Replacements in a minibinder against UPF0235 protein DMR_21810

The target is UPF0235 protein DMR_21810 from Desulfovibrionaceae.

Target sequence: MARQASAQCVSPATGPASGDADRPVFVAPAGDGAWTLRVAVTPGGAKDALAGLAEDRLRVRLRAKAVEGQANAALTDFVARCLGVKPRQVRIISGEKSRKKTLRIETESEPDWPRAAGTGCD

Starting binder: SPPSPKDVVEGFDNFMKMWEKAYEEGDEEFAENNPEYEAYFEAMERQIYRFDEDFDFDDDPKDLFMRVYEKLKKELQ

Modelled complex:
């Protein structure tokens, strides 16, 4: 009676074949339980904040002063909090002295990525 | 409405005073309660990104804002 209906009910909600369209443009899988996150940092903000999307980068405003690497540590700490991971799981792998950075996130499961794709981020 | 590029140039001195108060002096109440400051910071941020200005994190953000202001001023002549 309901066997075929049960089979039909199961399949459609399964994730897409390539883990694809729901993942933000600034995120890519990096293998080995790892991800890359592309960011664009604006210095001199009044507080640390996500500030939307700039093409294929997540915009991040930072307050931390650029003294002895404090801004980079503030960035990795802030991103770790946004993702619910520990700071040691977040590393800058490109652009350490640039506002355009790529971060590596090492985690056992895919994080809930921030949804900063819209300019009216409400 | 959001500040135009012309507004950013004409209001640059005022923006820098507001930014100094919010950032250098650390006046969080001023920053949180001043929508004009937020609007101008965002407008400057858009120009930073549009001109694709890079920034060494060891540098003072004031220098970045000044460079963008000068480029924007030339563009609007």

All structures and outcomes here are computed predictions, not laboratory measurements.

Problem. The baseline is the best binder so far, initially the starting one. Does its F57E variant retain, exceed or fall short of its predicted binding?

Solution. It retains it, so the baseline stands. Binder loop residue F57 rests against target V41, A71, R99 and K101. Glutamate trades these contacts for hydrogen bonds to target N72, which may compensate.

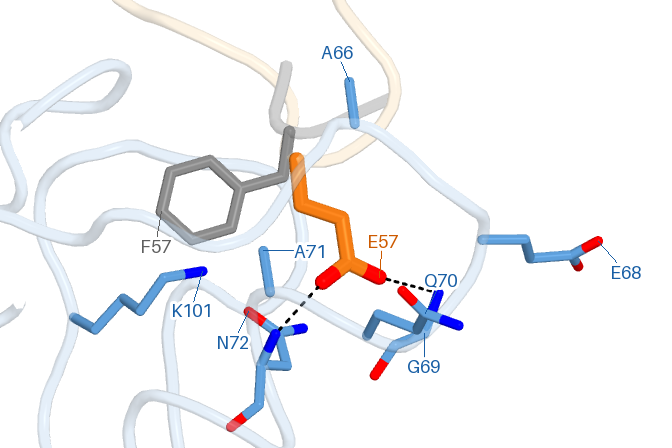
F57E near target A71, N72 and K101, with the old side chain gray, the new one orange and target residues blue. These views use one predicted model apiece and draw its polar contacts as dashes; only those that persist from model to model count as bonds in the text.

Problem. What do F41A and P61G together do to the interaction?

Solution. They loosen it greatly in the prediction, leaving no reliable placement. Binder F41, in helix 3, covers target T42, G44, G45 and R61, while P61, in helix 4, meets target P43 and G44. Both replacements remove nonpolar surface from this patch, so either could be responsible.

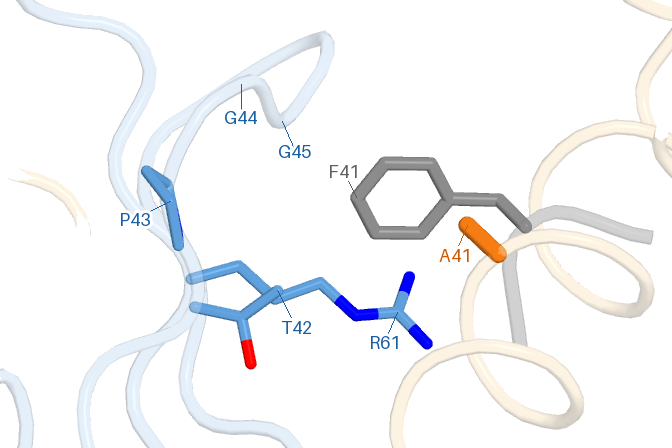
F41A, overlaid on the earlier pose, near target T42, G44, G45 and R61.

Problem. What happens to binding with G26E and E45W?

Solution. It likely drops sharply, and the modelled complex becomes uncertain. Binder loop residue G26 only grazes target R63, but E45, in helix 3, hydrogen-bonds to target T42 and forms salt bridges with R59 and R61. Bulky, uncharged tryptophan cannot supply those bridges, though G26E may also contribute.

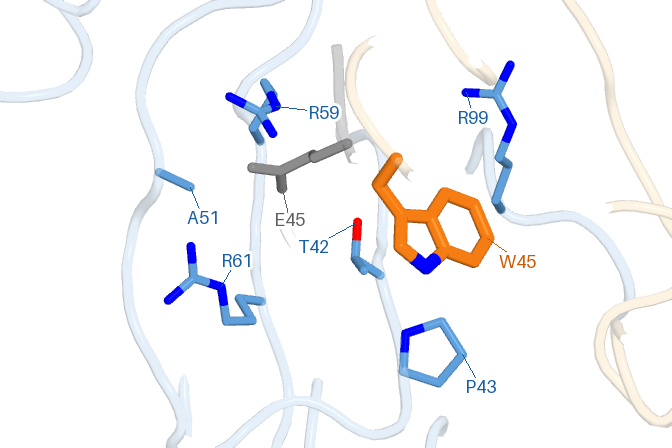
E45W near target T42, R59 and R61.

Problem. Does the D58N candidate retain, exceed or fall short of the baseline's binding?

Solution. It is predicted to retain it and is not adopted. Binder loop residue D58 skims target A66, and asparagine skims A66 and E68. Such marginal contact probably makes the charge unimportant.

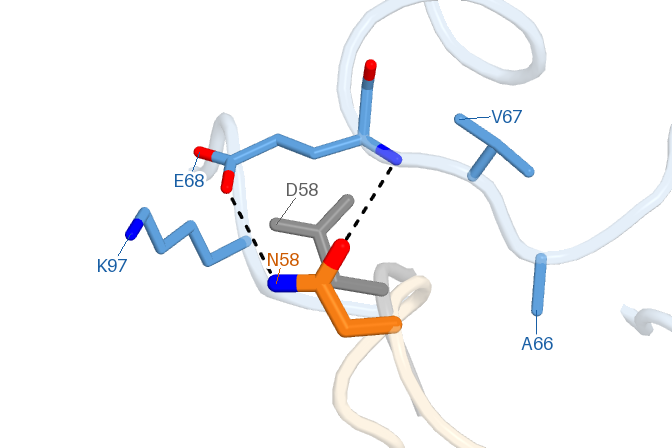
D58N near target A66 and E68.

Problem. What does F55Y do to the interaction?

Solution. Nothing notable is predicted, and the baseline stays. Binder loop residue F55 only brushes target R99, whereas tyrosine leans on both P43 and R99. Among other shifts, binder D52 loses its salt bridge to R99, so gains and losses may cancel.

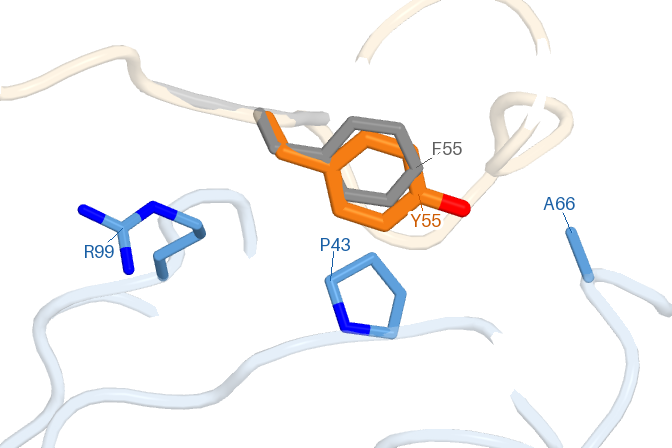
F55Y near target P43 and R99.

Problem. What happens to binding with F41Y and F65M?

Solution. It likely goes down. Binder Y41 keeps target G45 and R61 but loses T42 and G44, perhaps because its hydroxyl fits poorly. In helix 4, methionine gives up binder F65's faint contact with target P43. The two effects cannot be separated.

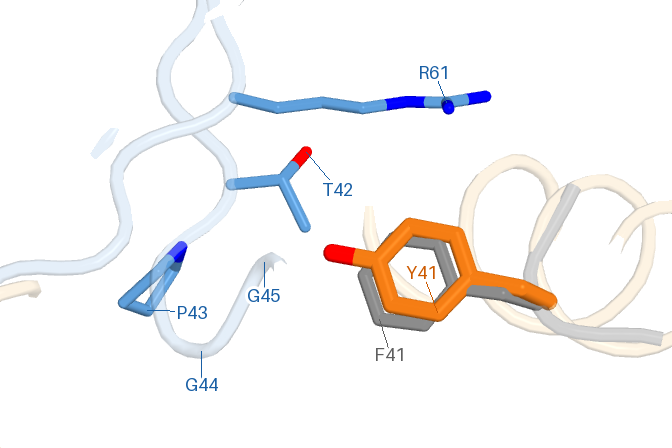
F41Y near target T42, G44, G45 and R61.

Problem. Does a candidate with F41N and E53P retain, exceed or fall short of the baseline's binding?

Solution. It falls far short in the prediction, with no dependable binding position. Small, polar asparagine removes binder F41's ring from the target's glycine patch. Binder E53 has no stable target contact, but proline could distort helix 3 there.

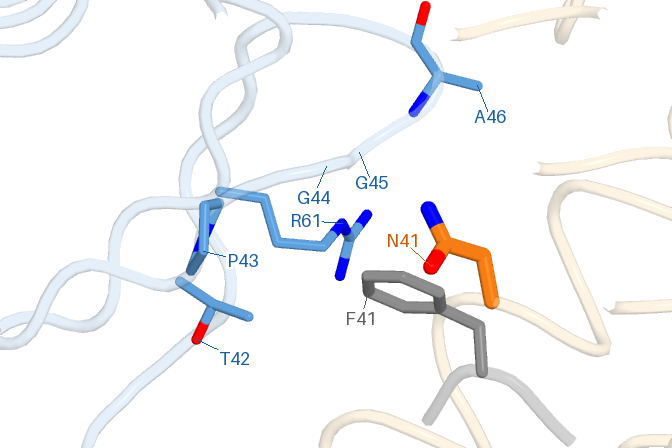
F41N near target T42, G44, G45 and R61.

Problem. What do E38Q and Y49L, both in helix 3, do to the interaction?

Solution. They are predicted to tighten it, and this candidate becomes the baseline. Binder Q38 gives up glutamate's salt bridge to target R61. Binder Y49 contacts target A40, A54 and E55, while leucine sits against A40, T42 and R99. Binder R46 also gains a hydrogen bond to the backbone of target L53, despite approaching the like-charged R59. Compact leucine may let the helix settle better, but neither replacement is tested alone.

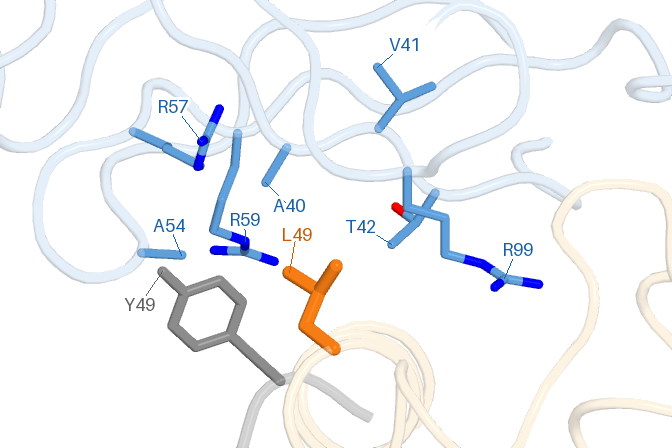
Y49L near target A40, T42, A54 and R99.

Problem. What happens to binding when F57E is made on this baseline?

Solution. It likely goes down. Binder F57 now nestles among target A66, A71, K97, S98, R99 and K101. Glutamate leaves these for G69 and a hydrogen bond to N72, and binder I48 loses target R99. The same replacement that was neutral earlier apparently costs more once the ring has a broader seat.

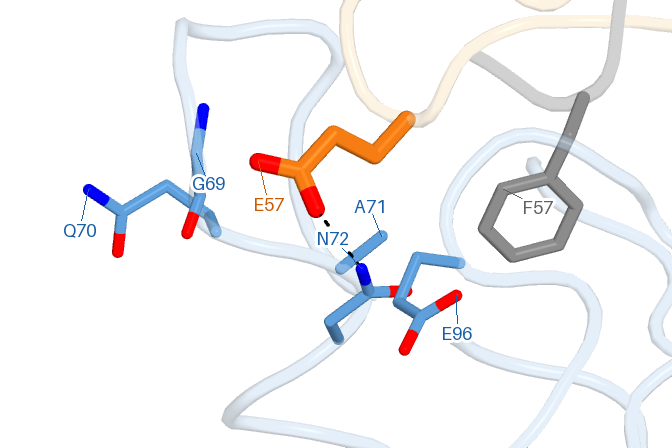
F57E near target G69, A71 and N72, with the old binder overlaid on the new pose.

Problem. Does the E32D candidate retain, exceed or fall short of the baseline's binding?

Solution. It is predicted to fall short. Both acids, in binder helix 2, form a salt bridge with target K47. The shorter aspartate may pull the binder out of position, since binder R46 loses target R59 and L49 loses T42. Other contacts appear, however, so the cause is unclear.

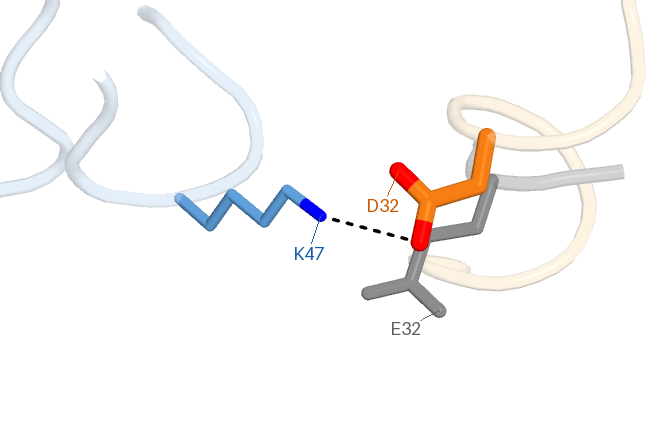
E32D beside target K47.

Problem. What does D56P do to the interaction?

Solution. It tightens the modelled interaction, giving a new baseline. Binder position 56 hydrogen-bonds through its backbone to target R99 both before and after. With proline, the backbones of binder D52 and F55 also bond to R99, and D52 gains a bond to that arginine's backbone. Proline plausibly stiffens the loop in a shape that cradles R99.

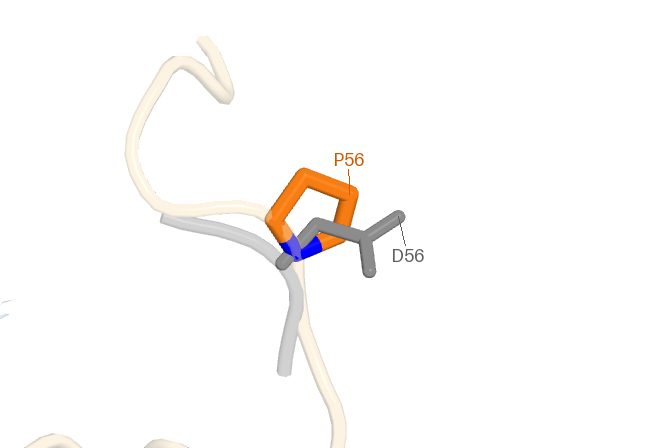
D56P, with no target residue close enough to be drawn.

Problem. What happens to binding with E28R and D52K?

Solution. It likely plummets, and no trustworthy complex emerges. Binder D52, in helix 3, hydrogen-bonds to target S98 and holds R99 through a salt bridge and hydrogen bonds. Binder E28, in helix 2, lies at the edge of target A46 and K47. Both replacements put positive charge near positive charge, so either may repel the target.

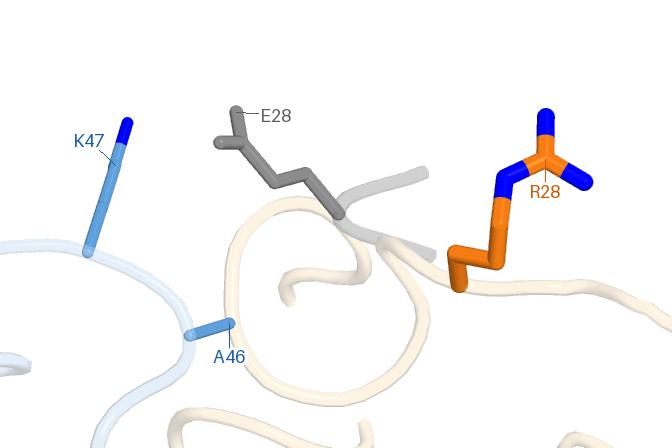
E28R, overlaid on the earlier pose, near target A46 and K47.

Problem. Does a candidate with F55Y and F57R retain, exceed or fall short of the baseline's binding?

Solution. It is predicted to fall far short, with its placement unresolved. Binder F55 bonds to target R99 through its backbone, which tyrosine could also do. Arginine at 57 brings positive charge among target K97, R99 and K101. That makes F57R the likelier cause, although F55Y was tolerated only on an earlier baseline.

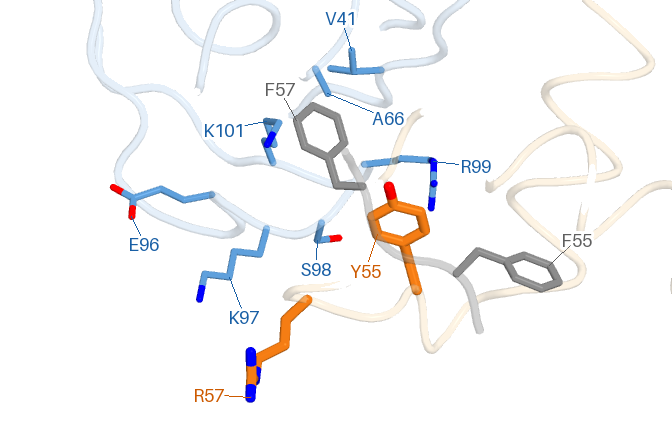
F57R and F55Y, overlaid on the earlier pose, near target K97, R99 and K101.

Problem. What does E45Q do to the interaction?

Solution. It greatly loosens the predicted interaction. Binder Q45 keeps the hydrogen bond to target T42 but loses the salt bridges to R59 and R61. Since glutamine is about glutamate's size, the charge appears to matter.

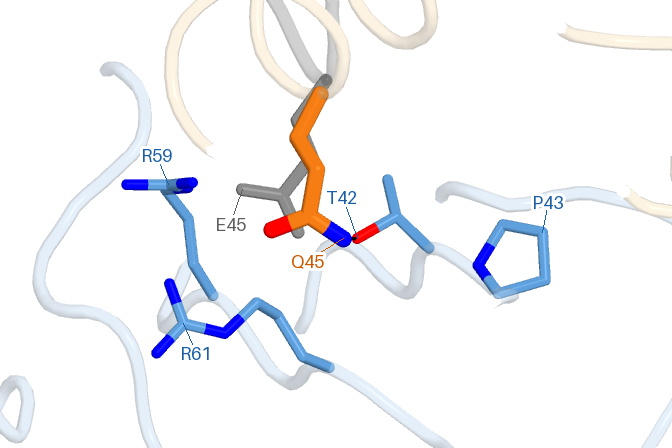
E45Q near target T42, R59 and R61.

Problem. What happens to binding with E28D and Y37M?

Solution. It likely stays put, and so does the baseline. Binder D28 touches target K47, which glutamate only grazes. In helix 3, methionine loses binder Y37's slight contact with target G44, while binder W19 moves against that glycine. Both replaced positions seem peripheral.

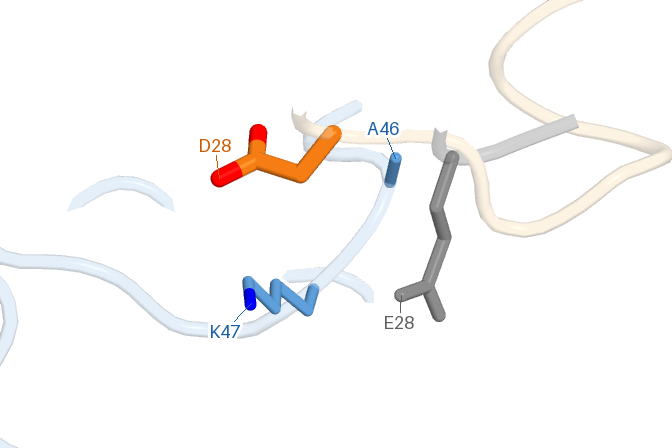
E28D near target A46 and K47.

Problem. Does the L49E candidate retain, exceed or fall short of the baseline's binding?

Solution. It retains it in the prediction and is not carried forward. Binder position 49 exchanges leucine's contacts with target A40, T42 and R99 for a salt bridge to R59. Binder D52 also loosens its hold on target S98 and R99, so the new bridge may only offset the losses.

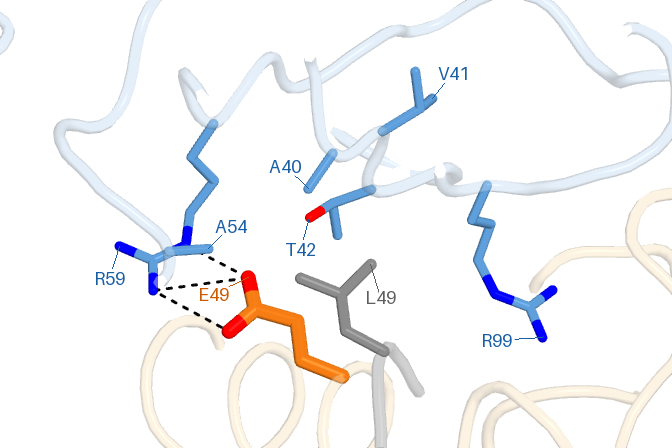
L49E near target A40, T42, R59 and R99.

Problem. What does E45D do to the interaction?

Solution. It loosens the predicted interaction greatly. Binder D45 keeps the hydrogen bond to target T42 and the salt bridges to R59 and R61, so its own contacts do not explain the drop. Binder L49 loses target T42 and D52 loses a bond to R99's backbone, suggesting that the shorter acid displaces helix 3. Charge alone seems insufficient.

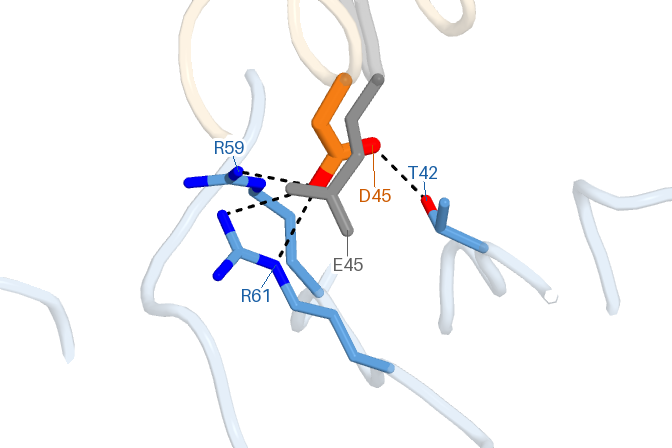
E45D near target T42, R59 and R61.

The best design carries E38Q, Y49L and D56P. It is predicted to bind far better than the starting binder, with a confidently modelled interface.

Final binder: SPPSPKDVVEGFDNFMKMWEKAYEEGDEEFAENNPEYQAYFEAMERQILRFDEDFPFDDDPKDLFMRVYEKLKKELQ

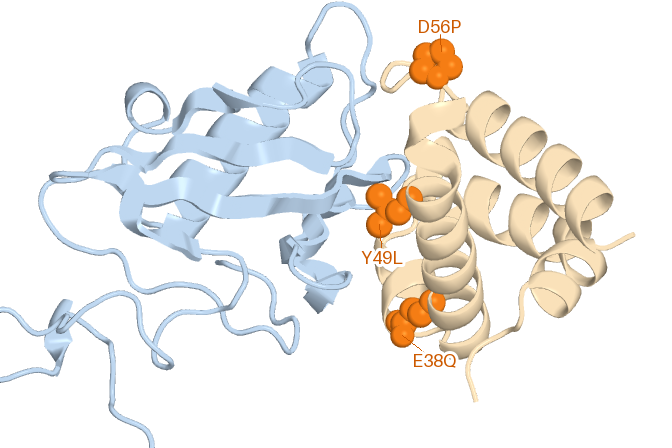
The final complex, with the target pale blue, the binder pale orange and the side chains that differ from the start as orange spheres.

Against this positively charged target surface, the predictions favor acids with the right reach. The clearest case is binder E45, facing target T42, R59 and R61, where neither glutamine nor aspartate substitutes. Glutamate is also preferred to aspartate at binder 32, opposite target K47. Target R99 is held by binder D52 and the adjoining loop backbone, with proline favored at 56.

Nonpolar contacts complete the modelled interface. Binder F57 fits among target V41, A71 and the K97 to K101 stretch. Binder F41, Y23, P61 and L64 cover the target's P43 to G45 region, where W19 adds a hydrogen bond. Binder 49 accepts leucine or glutamate, while 28, 37 and 58 appear to tolerate the mild changes tried.

The predictions argue against shortening or neutralizing binder E45. They also discourage replacing F41 or introducing positive charge at binder 28, 52 or 57, though those warnings rest on paired replacements.